Scientist: An arginine juts from a helix of our target, an anti-sigma factor antagonist from an Anaerolineales bacterium, beside a patch of leucines and phenylalanines.

The target reads: MDIQIKQIDNIIIAHISGELNQKTSPALQERLIPLIQPDCKILLEMSNLSSLSSAGLRILLLLYRQINAGQGQVVLAGLTEMVEDTMSITGFLTFFTAYKTLDEGIAALRHNLIT

The starting antibody Fv reads: VH: QVQLPESGPRLVKPSETLSLTCSVSGESISSSLSYWTWIRQHPGKGLEWIGNINDEGLAIYSPSLKTRLTISIDTSKNQFYLRLNSATAADTAVYYCARLDNPYDSSGGLYFPMDVWGQGTTVTVSS VL: DIVMTQSPLSLPVTPGEPASISCRSSQSVLSKGGRNYLDWYLQKPGQSPQLLIYLASNRYSGVPDRFSGSGSGTYFTLKISRVEAEDVGVYYCMQGINAQYTFGQGTKVEIK

Predicted starting complex, target first:
Amino acid sequence: MDIQIKQIDNIIIAHISGELNQKTSPALQERLIPLIQPDCKILLEMSNLSSLSSAGLRILLLLYRQINAGQGQVVLAGLTEMVEDTMSITGFLTFFTAYKTLDEGIAALRHNLIT
Amino acid sequence: QVQLPESGPRLVKPSETLSLTCSVSGESISSSLSYWTWIRQHPGKGLEWIGNINDEGLAIYSPSLKTRLTISIDTSKNQFYLRLNSATAADTAVYYCARLDNPYDSSGGLYFPMDVWGQGTTVTVSS
Amino acid sequence: DIVMTQSPLSLPVTPGEPASISCRSSQSVLSKGGRNYLDWYLQKPGQSPQLLIYLASNRYSGVPDRFSGSGSGTYFTLKISRVEAEDVGVYYCMQGINAQYTFGQGTKVEIK
């Protein structure tokens, strides 16, 4: 799994590639938890994420809860069809707003359009 | 083997809260990402899904019951619960708990059929 | 909101003969990932429901091979190639797309 962090204005963009599972989840947590600050804006770009296991879902939920506790926002962009299926059937799309494109996700965070 | 006995009062008065417990035996409800569900069956009728909860506390409710419904989980007791407020005679049914199993196949994604069911408990709402 | 409609609602059968039950959904249960979130359950008299078929066509462990499922999108069929006396009961289809679940009305299969 590969994680590339970029920043545009006050938005942190994490490009996540490969598989998110029990073996790879600790690396994602280690890279992203330190970036969580009060009122942070984080976009997870997942167009190159090929699979998402139950352990991966638990880490995404952990991130969501910690970001929300600080009044931050997190959105997803570019879900593959299989990853979208996994998040849909587990109910995780009730926590996460997912956009088709990176640019739509950035626009949403800039305008505070997250519900 | 995994078993899901339901328990709770069998008679509930109108306007009171219907409360049920599902006790999970044969596995830990926190050992994997699994969903735990309530289903009911009205007298002489078909099955109706009530709601689910996972071990992280994510609950999803049937829209028709959502305003009266709470599902909760206690992983330390290996139990999950149903509370349905403001009971009416229309809530008279056999109540089942069931497991939505999460296979551990990371290559195929996740899937959750209702693979294990409790024996059911009849709850009557009547004065 | 997805309504599941079964046909027939009552199916008298002769042992040894084939049986077929259809299930229609008001919306597609075929995900973007190509999976049909459609399961079949059997409730035998006096028993809890039991899983027969998941993801439209996969037999659950221990289910006899005389049971088969097919279909995609909005129309699904459960077939029993040779009905046995133990196959009596009420058959339900269920959709599970988007983590909300609805059952069909049930099809009561009984011996003529």
């Amino acid at each position: 799994m590969d994680i590339q962090i970029k920043q545009i204005d006050n938005i942190i963009i994490a490009h996540i590639s490969g598989e998110l599972n029990q073996k790879t989840s600790p690396a994602l947590q280690e890279r992203l938890i330190p970036l969580i600050q009060p009122d942070c804006k984080i976009l997870l770009e997942m167009s190159n994420l090929s699979s998402l296991s139950s352990a991966g879902l638990r880490i995404l939920l952990l991130l969501y809860r910690q970001i929300n506790a600080g009044q931050g926002q997190v959105v997803l962009a570019g879900l593959t069809e299989m990853v979208e299926d996994t998040m849909s059937i587990t109910g995780f799309l009730t926590f996460f707003t997912a956009y088709k494109t990176l640019d739509e996700g950035i626009a949403a965070l800039r305008h505070n359009l997250i519900t | 083997q995994v078993q899901l006995p339901e328990s709770g009062p069998r008679l509930v008065k109108p306007s009171e809260t219907l409360s049920l417990t599902c006790s999970v035996s044969g596995e830990s409800i926190s050992s994997s990402l699994s969903y735990w569900t309530w289903i009911r069956q009205h007298p002489g009728k078909g099955l109706e899904w009530i709601g689910n909860i996972n071990d992280e506390g994510l609950a999803i409710y049937s829209p028709s019951l959502k305003t009266r419904l709470t599902i909760s989980i206690d992983t330390s007791k290996n139990q999950f619960y149903l509370r349905l407020n403001s009971a009416t005679a229309a809530d008279t049914a056999v109540y089942y708990c069931a497991r939505l199993d999460n296979p551990y196949d990371s290559s195929g994604g996740l899937y959750f059929p209702m693979d294990v069911w409790g024996q059911g408990t009849t709850v009557t709402v009547s004065s | 909101d997805i309504v599941m409609t079964q046909s027939p609602l009552s199916l008298p059968v002769t042992p040894g003969e084939p049986a077929s039950i259809s299930c229609r959904s008001s919306q597609s249960v075929l995900s973007k990932g190509g999976r049909n979130y459609l399961d079949w359950y059997l409730q035998k008299p006096g028993q809890s429901p039991q899983l027969l078929i998941y993801l439209a066509s996969n037999r659950y462990s221990g289910v006899p091979d005389r049971f088969s499922g097919s279909g995609s999108g909005t129309y699904f069929t459960l077939k029993i190639s040779r009905v046995e006396a133990e196959d009596v009961g009420v058959y339900y289809c269920m959709q599970g797309i988007n983590a909300q679940y609805t059952f069909g009305q049930g099809t009561k299969v009984e011996i003529k």

Colleague: That is Arg58. Numbering runs sequentially along each chain, and residues not marked heavy or light are the target's. All structures and binding outcomes here are computed, not measured.

Scientist: Heavy Leu58, in CDR-H2, rests against Phe92 and Phe95. Does L58F loosen the hold?

Colleague: Yes, the predicted hold is reduced, so leucine stays. The ring reaches Leu61, Tyr64, Arg65 and Phe95 but leaves Phe92, while heavy Leu33 loses Leu57. Those losses may outweigh the gains.

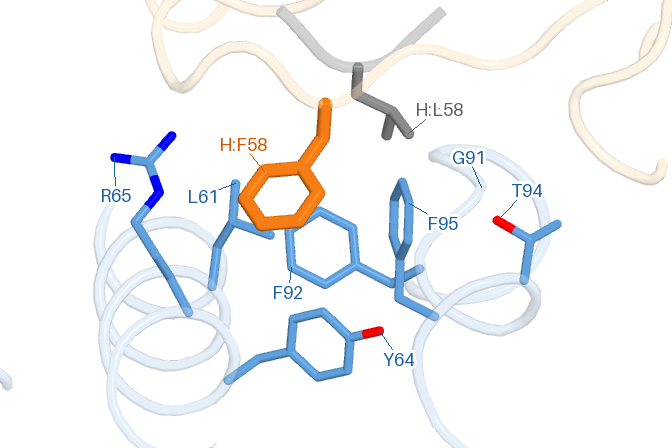
Heavy L58F, old side chain gray and new orange, with target residues in blue, including Leu61, Tyr64, Phe92 and Phe95. Dashes in these pictures mark polar contacts in a single prediction; a bond that most other predictions lack is treated as absent in the text.

Scientist: Heavy Tyr35, in CDR-H1, lies against Thr90 and hydrogen-bonds to its backbone. If we make Y35Q, do we lose affinity?

Colleague: Yes, predicted affinity falls. The mutant has no reliable pose, so I can only suspect that flexible glutamine replaces the ring poorly.

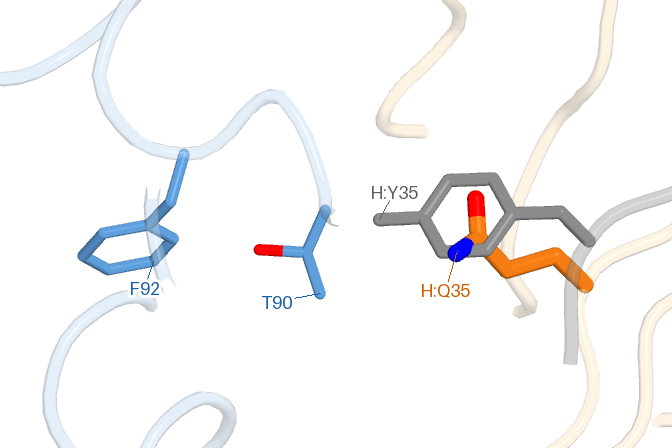
Heavy Y35Q with Thr90 and Phe92.

Scientist: Heavy Asp55 forms a salt bridge with Arg58, and heavy Leu58 touches both phenylalanines. How would you classify D55S with L58V?

Colleague: Predicted binding is greatly decreased, and no dependable pose emerges. Removing the charge or shortening the hydrophobic side chain could each be responsible.

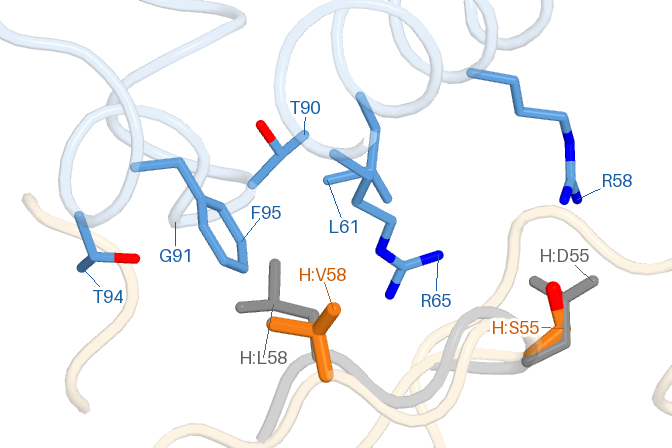
Heavy D55S and L58V, laid onto the earlier pose, with Arg58, Leu61 and Phe95.

Scientist: Heavy Glu56 pairs with Arg58 and Arg65 and touches Leu61, while light Gly96, in CDR-L3, grazes Ile89. How do heavy E56L and light G96R affect the favourability of binding?

Colleague: It goes up in the prediction, making this the parent, the design we build on. Heavy Leu56 lies against Arg58 and Leu61, keeping a backbone hydrogen bond to Arg65. Light Arg96 still only grazes Ile89, but the light Ile97 backbone now bonds to Ser88. The two salt bridges seem dispensable, though neither substitution can take sole credit.

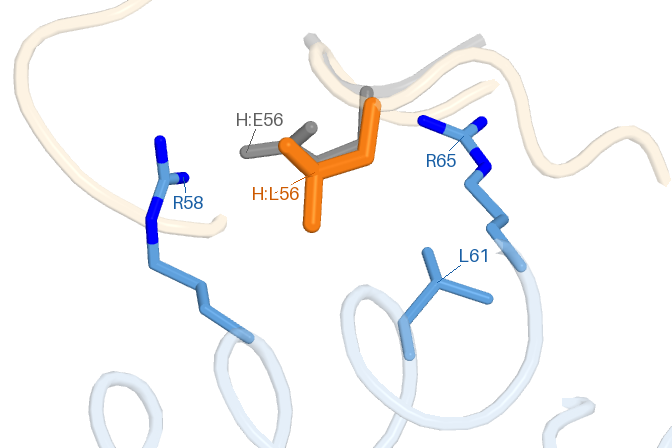
Heavy E56L with Arg58, Leu61 and Arg65.

Scientist: Heavy Leu33, in CDR-H1, touches Ser54 and Leu57. Would the antibody bind better or worse after L33F?

Colleague: Neither, it is predicted to be similar, so leucine stays. Phenylalanine adds Arg58 and Phe92, and the contacts don't explain why that brings nothing.

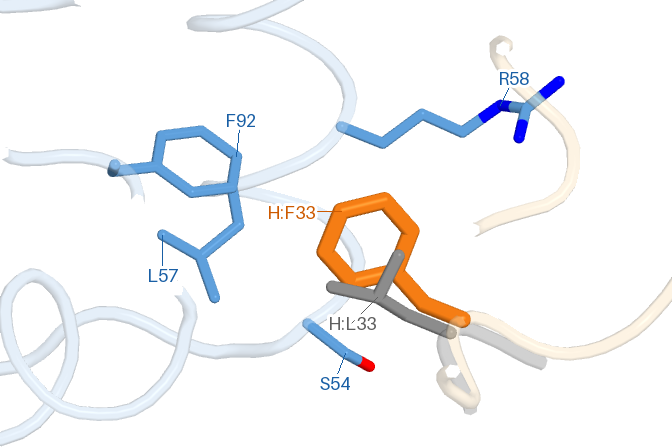
Heavy L33F with Ser54, Leu57, Arg58 and Phe92.

Scientist: In this parent, heavy Leu58 touches only Phe95. What's the likely effect of L58F here?

Colleague: A predicted gain, which we carry forward. The ring again meets Leu61, Tyr64, Arg65 and Phe95, but this time the position has no Phe92 contact to surrender. That may be why the same substitution fares differently alongside heavy Leu56 and light Arg96.

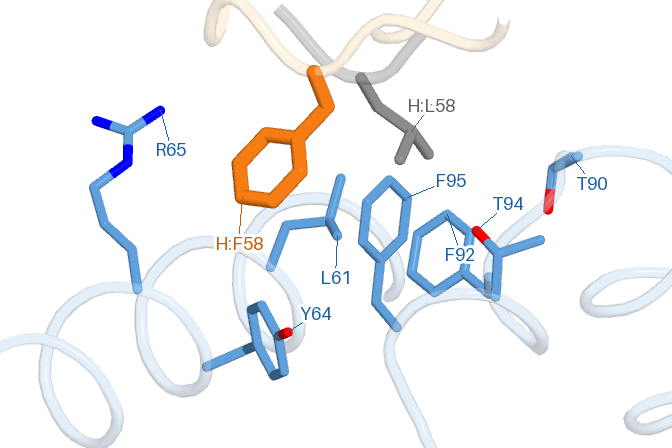
Heavy L58F with Leu61, Tyr64, Arg65 and Phe95.

Scientist: In CDR-L3, light Asn98 hydrogen-bonds to Ser88 and light Tyr101 brushes Ile89. Do N98F and Y101V together weaken the hold?

Colleague: Yes, the modelled hold is much reduced. Phenylalanine cannot make that bond, valine finds no lasting contact, and CDR-H3 loses packing at Ser53, Ser54 and Leu57. The missing bond may matter, but the two effects can't be separated.

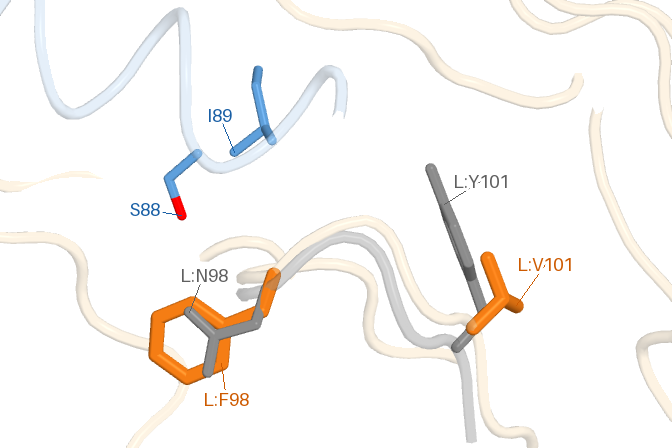
Light N98F and Y101V with Ser88 and Ile89.

Scientist: Light Gly33, in CDR-L1, bonds to Asp85 through its backbone. Do we lose affinity with G33E?

Colleague: Yes, predicted affinity falls sharply. Glutamate touches Met82, the bond disappears and the pose shifts, costing CDR-H3 contacts with Ser53 and Ser54. Repulsion from Glu81, Glu84 and Asp85 is a plausible cause.

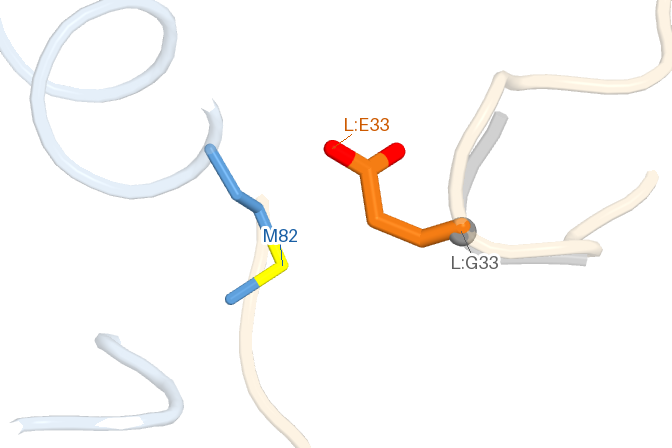
Light G33E with Met82, the old binder laid onto the new pose.

Scientist: Heavy Leu33 now touches Ser54, Leu57, Arg58 and Phe92, heavy Ser107 in CDR-H3 skims Met82, and light Gly33 bonds to Asp85. Classify heavy L33Y and S107R combined with light G33S.

Colleague: Predicted binding is increased, and all three stay. Heavy Tyr33 covers Gln22, Ser54, Ala55 and Arg58, and heavy Arg107 leans on Met82. Light Ser33 touches Glu81 and Met82 and hydrogen-bonds to Asp85. Light Tyr37 gains a bond to Asp85 and light Tyr101 one to the Ile89 backbone, while heavy Tyr35 loses its bond to Thr90. A better match to the acidic helix may contribute, but no substitution is isolated.

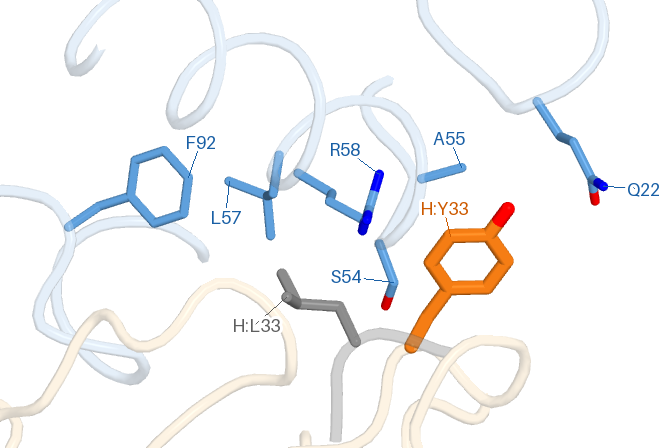
Heavy L33Y with Gln22, Ser54, Ala55 and Arg58.

Scientist: With light Ser33 against Glu81, Met82 and Asp85, how does S33R affect the favourability of binding?

Colleague: It goes down in the model. Arginine lies along Met82 and Asp85 without the hydrogen bond, and the heavy chain loses contacts at Gln22, Ser54 and Arg58. Since glutamate also hurts, size probably matters here whatever the charge.

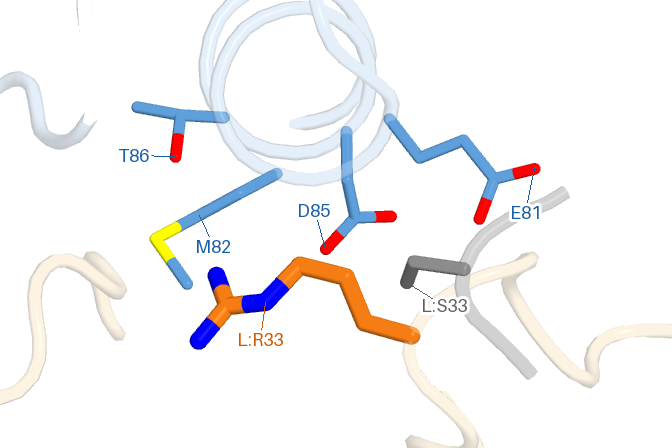
Light S33R with Glu81, Met82, Asp85 and Thr86.

Scientist: Heavy Phe58 spans Leu61, Tyr64, Arg65 and Phe95. Is binding better or worse after F58I?

Colleague: Worse, by prediction. Isoleucine keeps Leu61 and Phe95 but apparently lacks the reach for Tyr64 and Arg65.

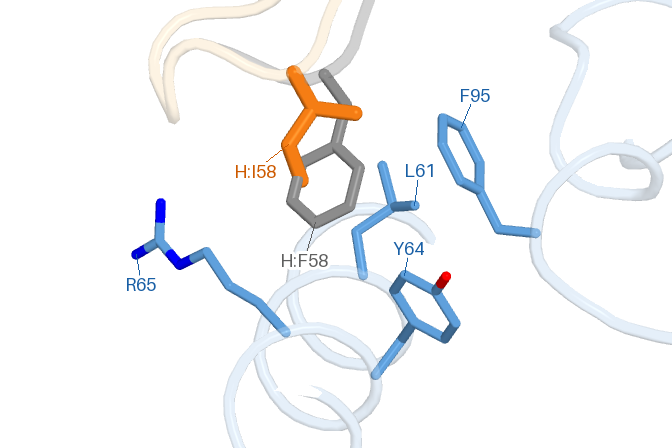
Heavy F58I with Leu61, Tyr64, Arg65 and Phe95.

Scientist: Heavy Tyr35 still rests on Thr90. What should we expect from Y35T?

Colleague: A predicted loss. Threonine makes no stable contact, and other heavy residues lose packing on Leu57, Arg58 and Phe95. This parent already lacks the Thr90 hydrogen bond, which suggests that the ring itself matters.

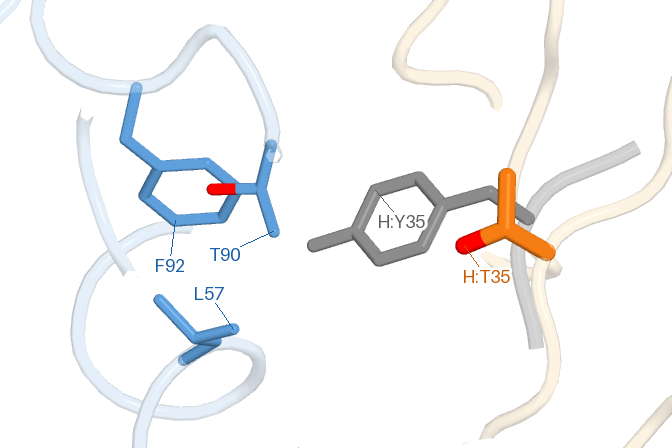
Heavy Y35T with Leu57, Thr90 and Phe92.

Scientist: Heavy Leu56 now touches Arg58 and Leu62, while light Tyr37 bonds to Asp85 and lies against Ile89. Does heavy L56S with light Y37Q reduce the hold?

Colleague: Yes, the computed hold is weaker. Serine keeps only the backbone bond to Arg65, and glutamine only the Ile89 contact. Heavy Phe58 also trades Tyr64 and Arg65 for Phe92. Either lost packing or the missing Asp85 bond could account for it.

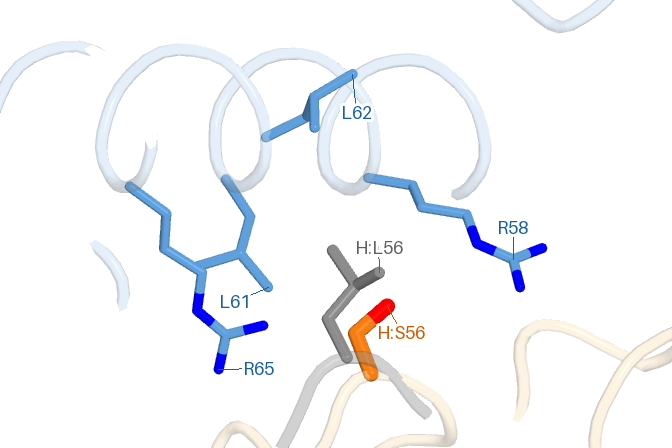
Heavy L56S with Arg58, Leu61, Leu62 and Arg65.

Scientist: Heavy Tyr33 covers the area around Ser54, heavy Leu56 meets Arg58 and Leu62, and light Tyr101 bonds to Ile89. If we make heavy Y33G and L56P with light Y101W, do we lose affinity?

Colleague: Yes, predicted affinity falls steeply. Glycine hardly reaches Ser54, and tryptophan has no steady partner. Proline preserves leucine's contacts, so the other two are likelier culprits, though that is unproven.

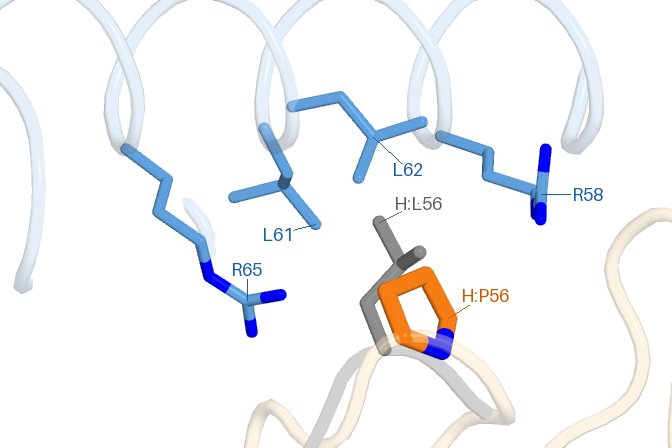
Heavy L56P with Arg58, Leu61, Leu62 and Arg65.

Scientist: Light Ala99, in CDR-L3, sits against Ile89. How would you classify A99G?

Colleague: Modelled binding is increased, giving a new parent. Glycine forms a backbone-to-backbone hydrogen bond with Ser88, perhaps because losing the methyl lets the loop settle differently. Heavy Tyr35 gains a bond to Ser54 and, with heavy Asn54, reaches Phe92. That seems to outweigh losing the bonds from light Ile97 and light Tyr101, and heavy Phe112's contact with Leu57.

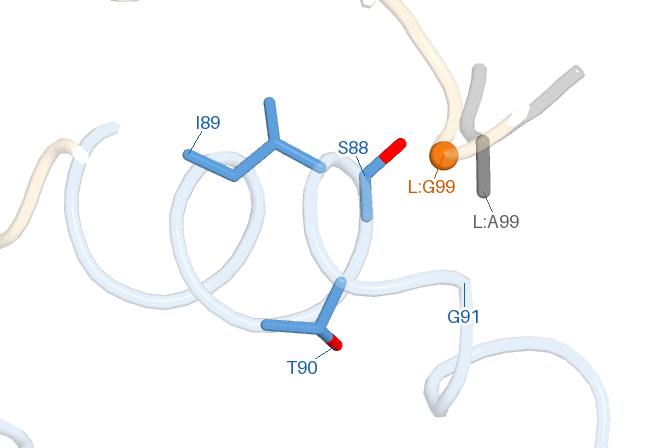
Light A99G with Ser88, Ile89, Thr90 and Gly91.

Scientist: Heavy Phe112, in CDR-H3, covers Ile89 and Thr90. What does F112Y do to the favourability of binding?

Colleague: It is essentially unaffected in the prediction, so phenylalanine stays. Tyrosine keeps both contacts and hydrogen-bonds to Ser54, which may only repay the cost of taking its hydroxyl out of water.

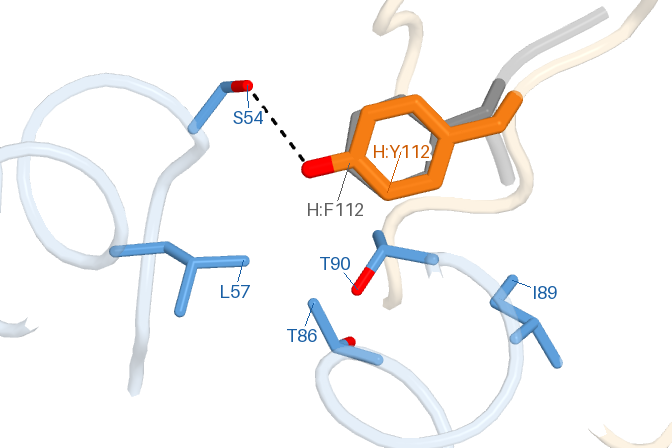
Heavy F112Y with Ser54, Ile89 and Thr90.

Scientist: Heavy Arg107 leans on Met82. Would the R107K mutant bind better or worse?

Colleague: Neither, it is expected to be similar, and arginine stays. Lysine makes no persistent contact, so that packing probably contributes little.

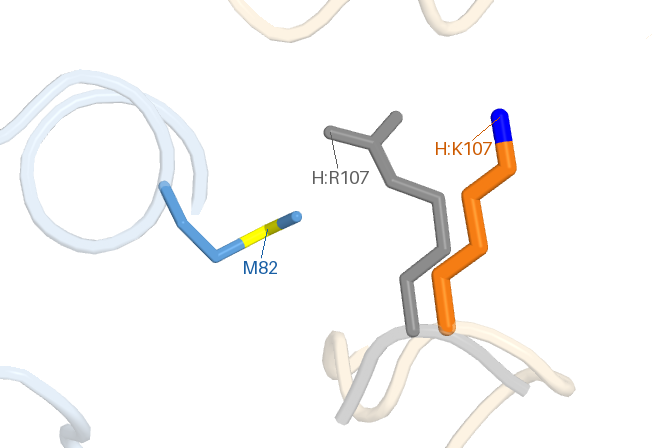
Heavy R107K with Met82.

Scientist: Which design comes out best overall?

Colleague: The one carrying heavy L33Y, E56L, L58F and S107R with light G33S, G96R and A99G. It is predicted to bind far better than the start, with a confidently modelled interface.

It reads: VH: QVQLPESGPRLVKPSETLSLTCSVSGESISSSYSYWTWIRQHPGKGLEWIGNINDLGFAIYSPSLKTRLTISIDTSKNQFYLRLNSATAADTAVYYCARLDNPYDSRGGLYFPMDVWGQGTTVTVSS VL: DIVMTQSPLSLPVTPGEPASISCRSSQSVLSKSGRNYLDWYLQKPGQSPQLLIYLASNRYSGVPDRFSGSGSGTYFTLKISRVEAEDVGVYYCMQRINGQYTFGQGTKVEIK

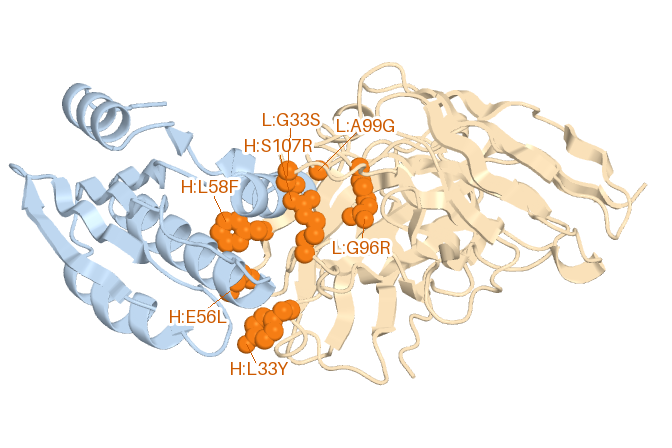
The final complex, target pale blue and binder pale orange, with side chains that differ from the start as orange spheres.

Scientist: So what does this target want from a binder?

Colleague: Around Leu61, Phe92 and Phe95, the predictions favor hydrophobic packing: tyrosine at heavy 35, and phenylalanine at heavy 58 once heavy Leu56 and light Arg96 are present. Around Arg58, they favor heavy Asp55 for charge, with heavy Tyr33 and heavy Leu56 for packing, though that evidence comes from combined substitutions.

Along the acidic helix, they favor small residues and hydrogen bonds: serine at light 33 for Asp85, glycine at light 99 for Ser88, and probably light Tyr37 and light Asn98 left intact. Heavy 107 and 112 tolerate conservative swaps. The predictions argue against long charged side chains at light 33, against giving up the ring at heavy 35, and against branched isoleucine in place of heavy Phe58.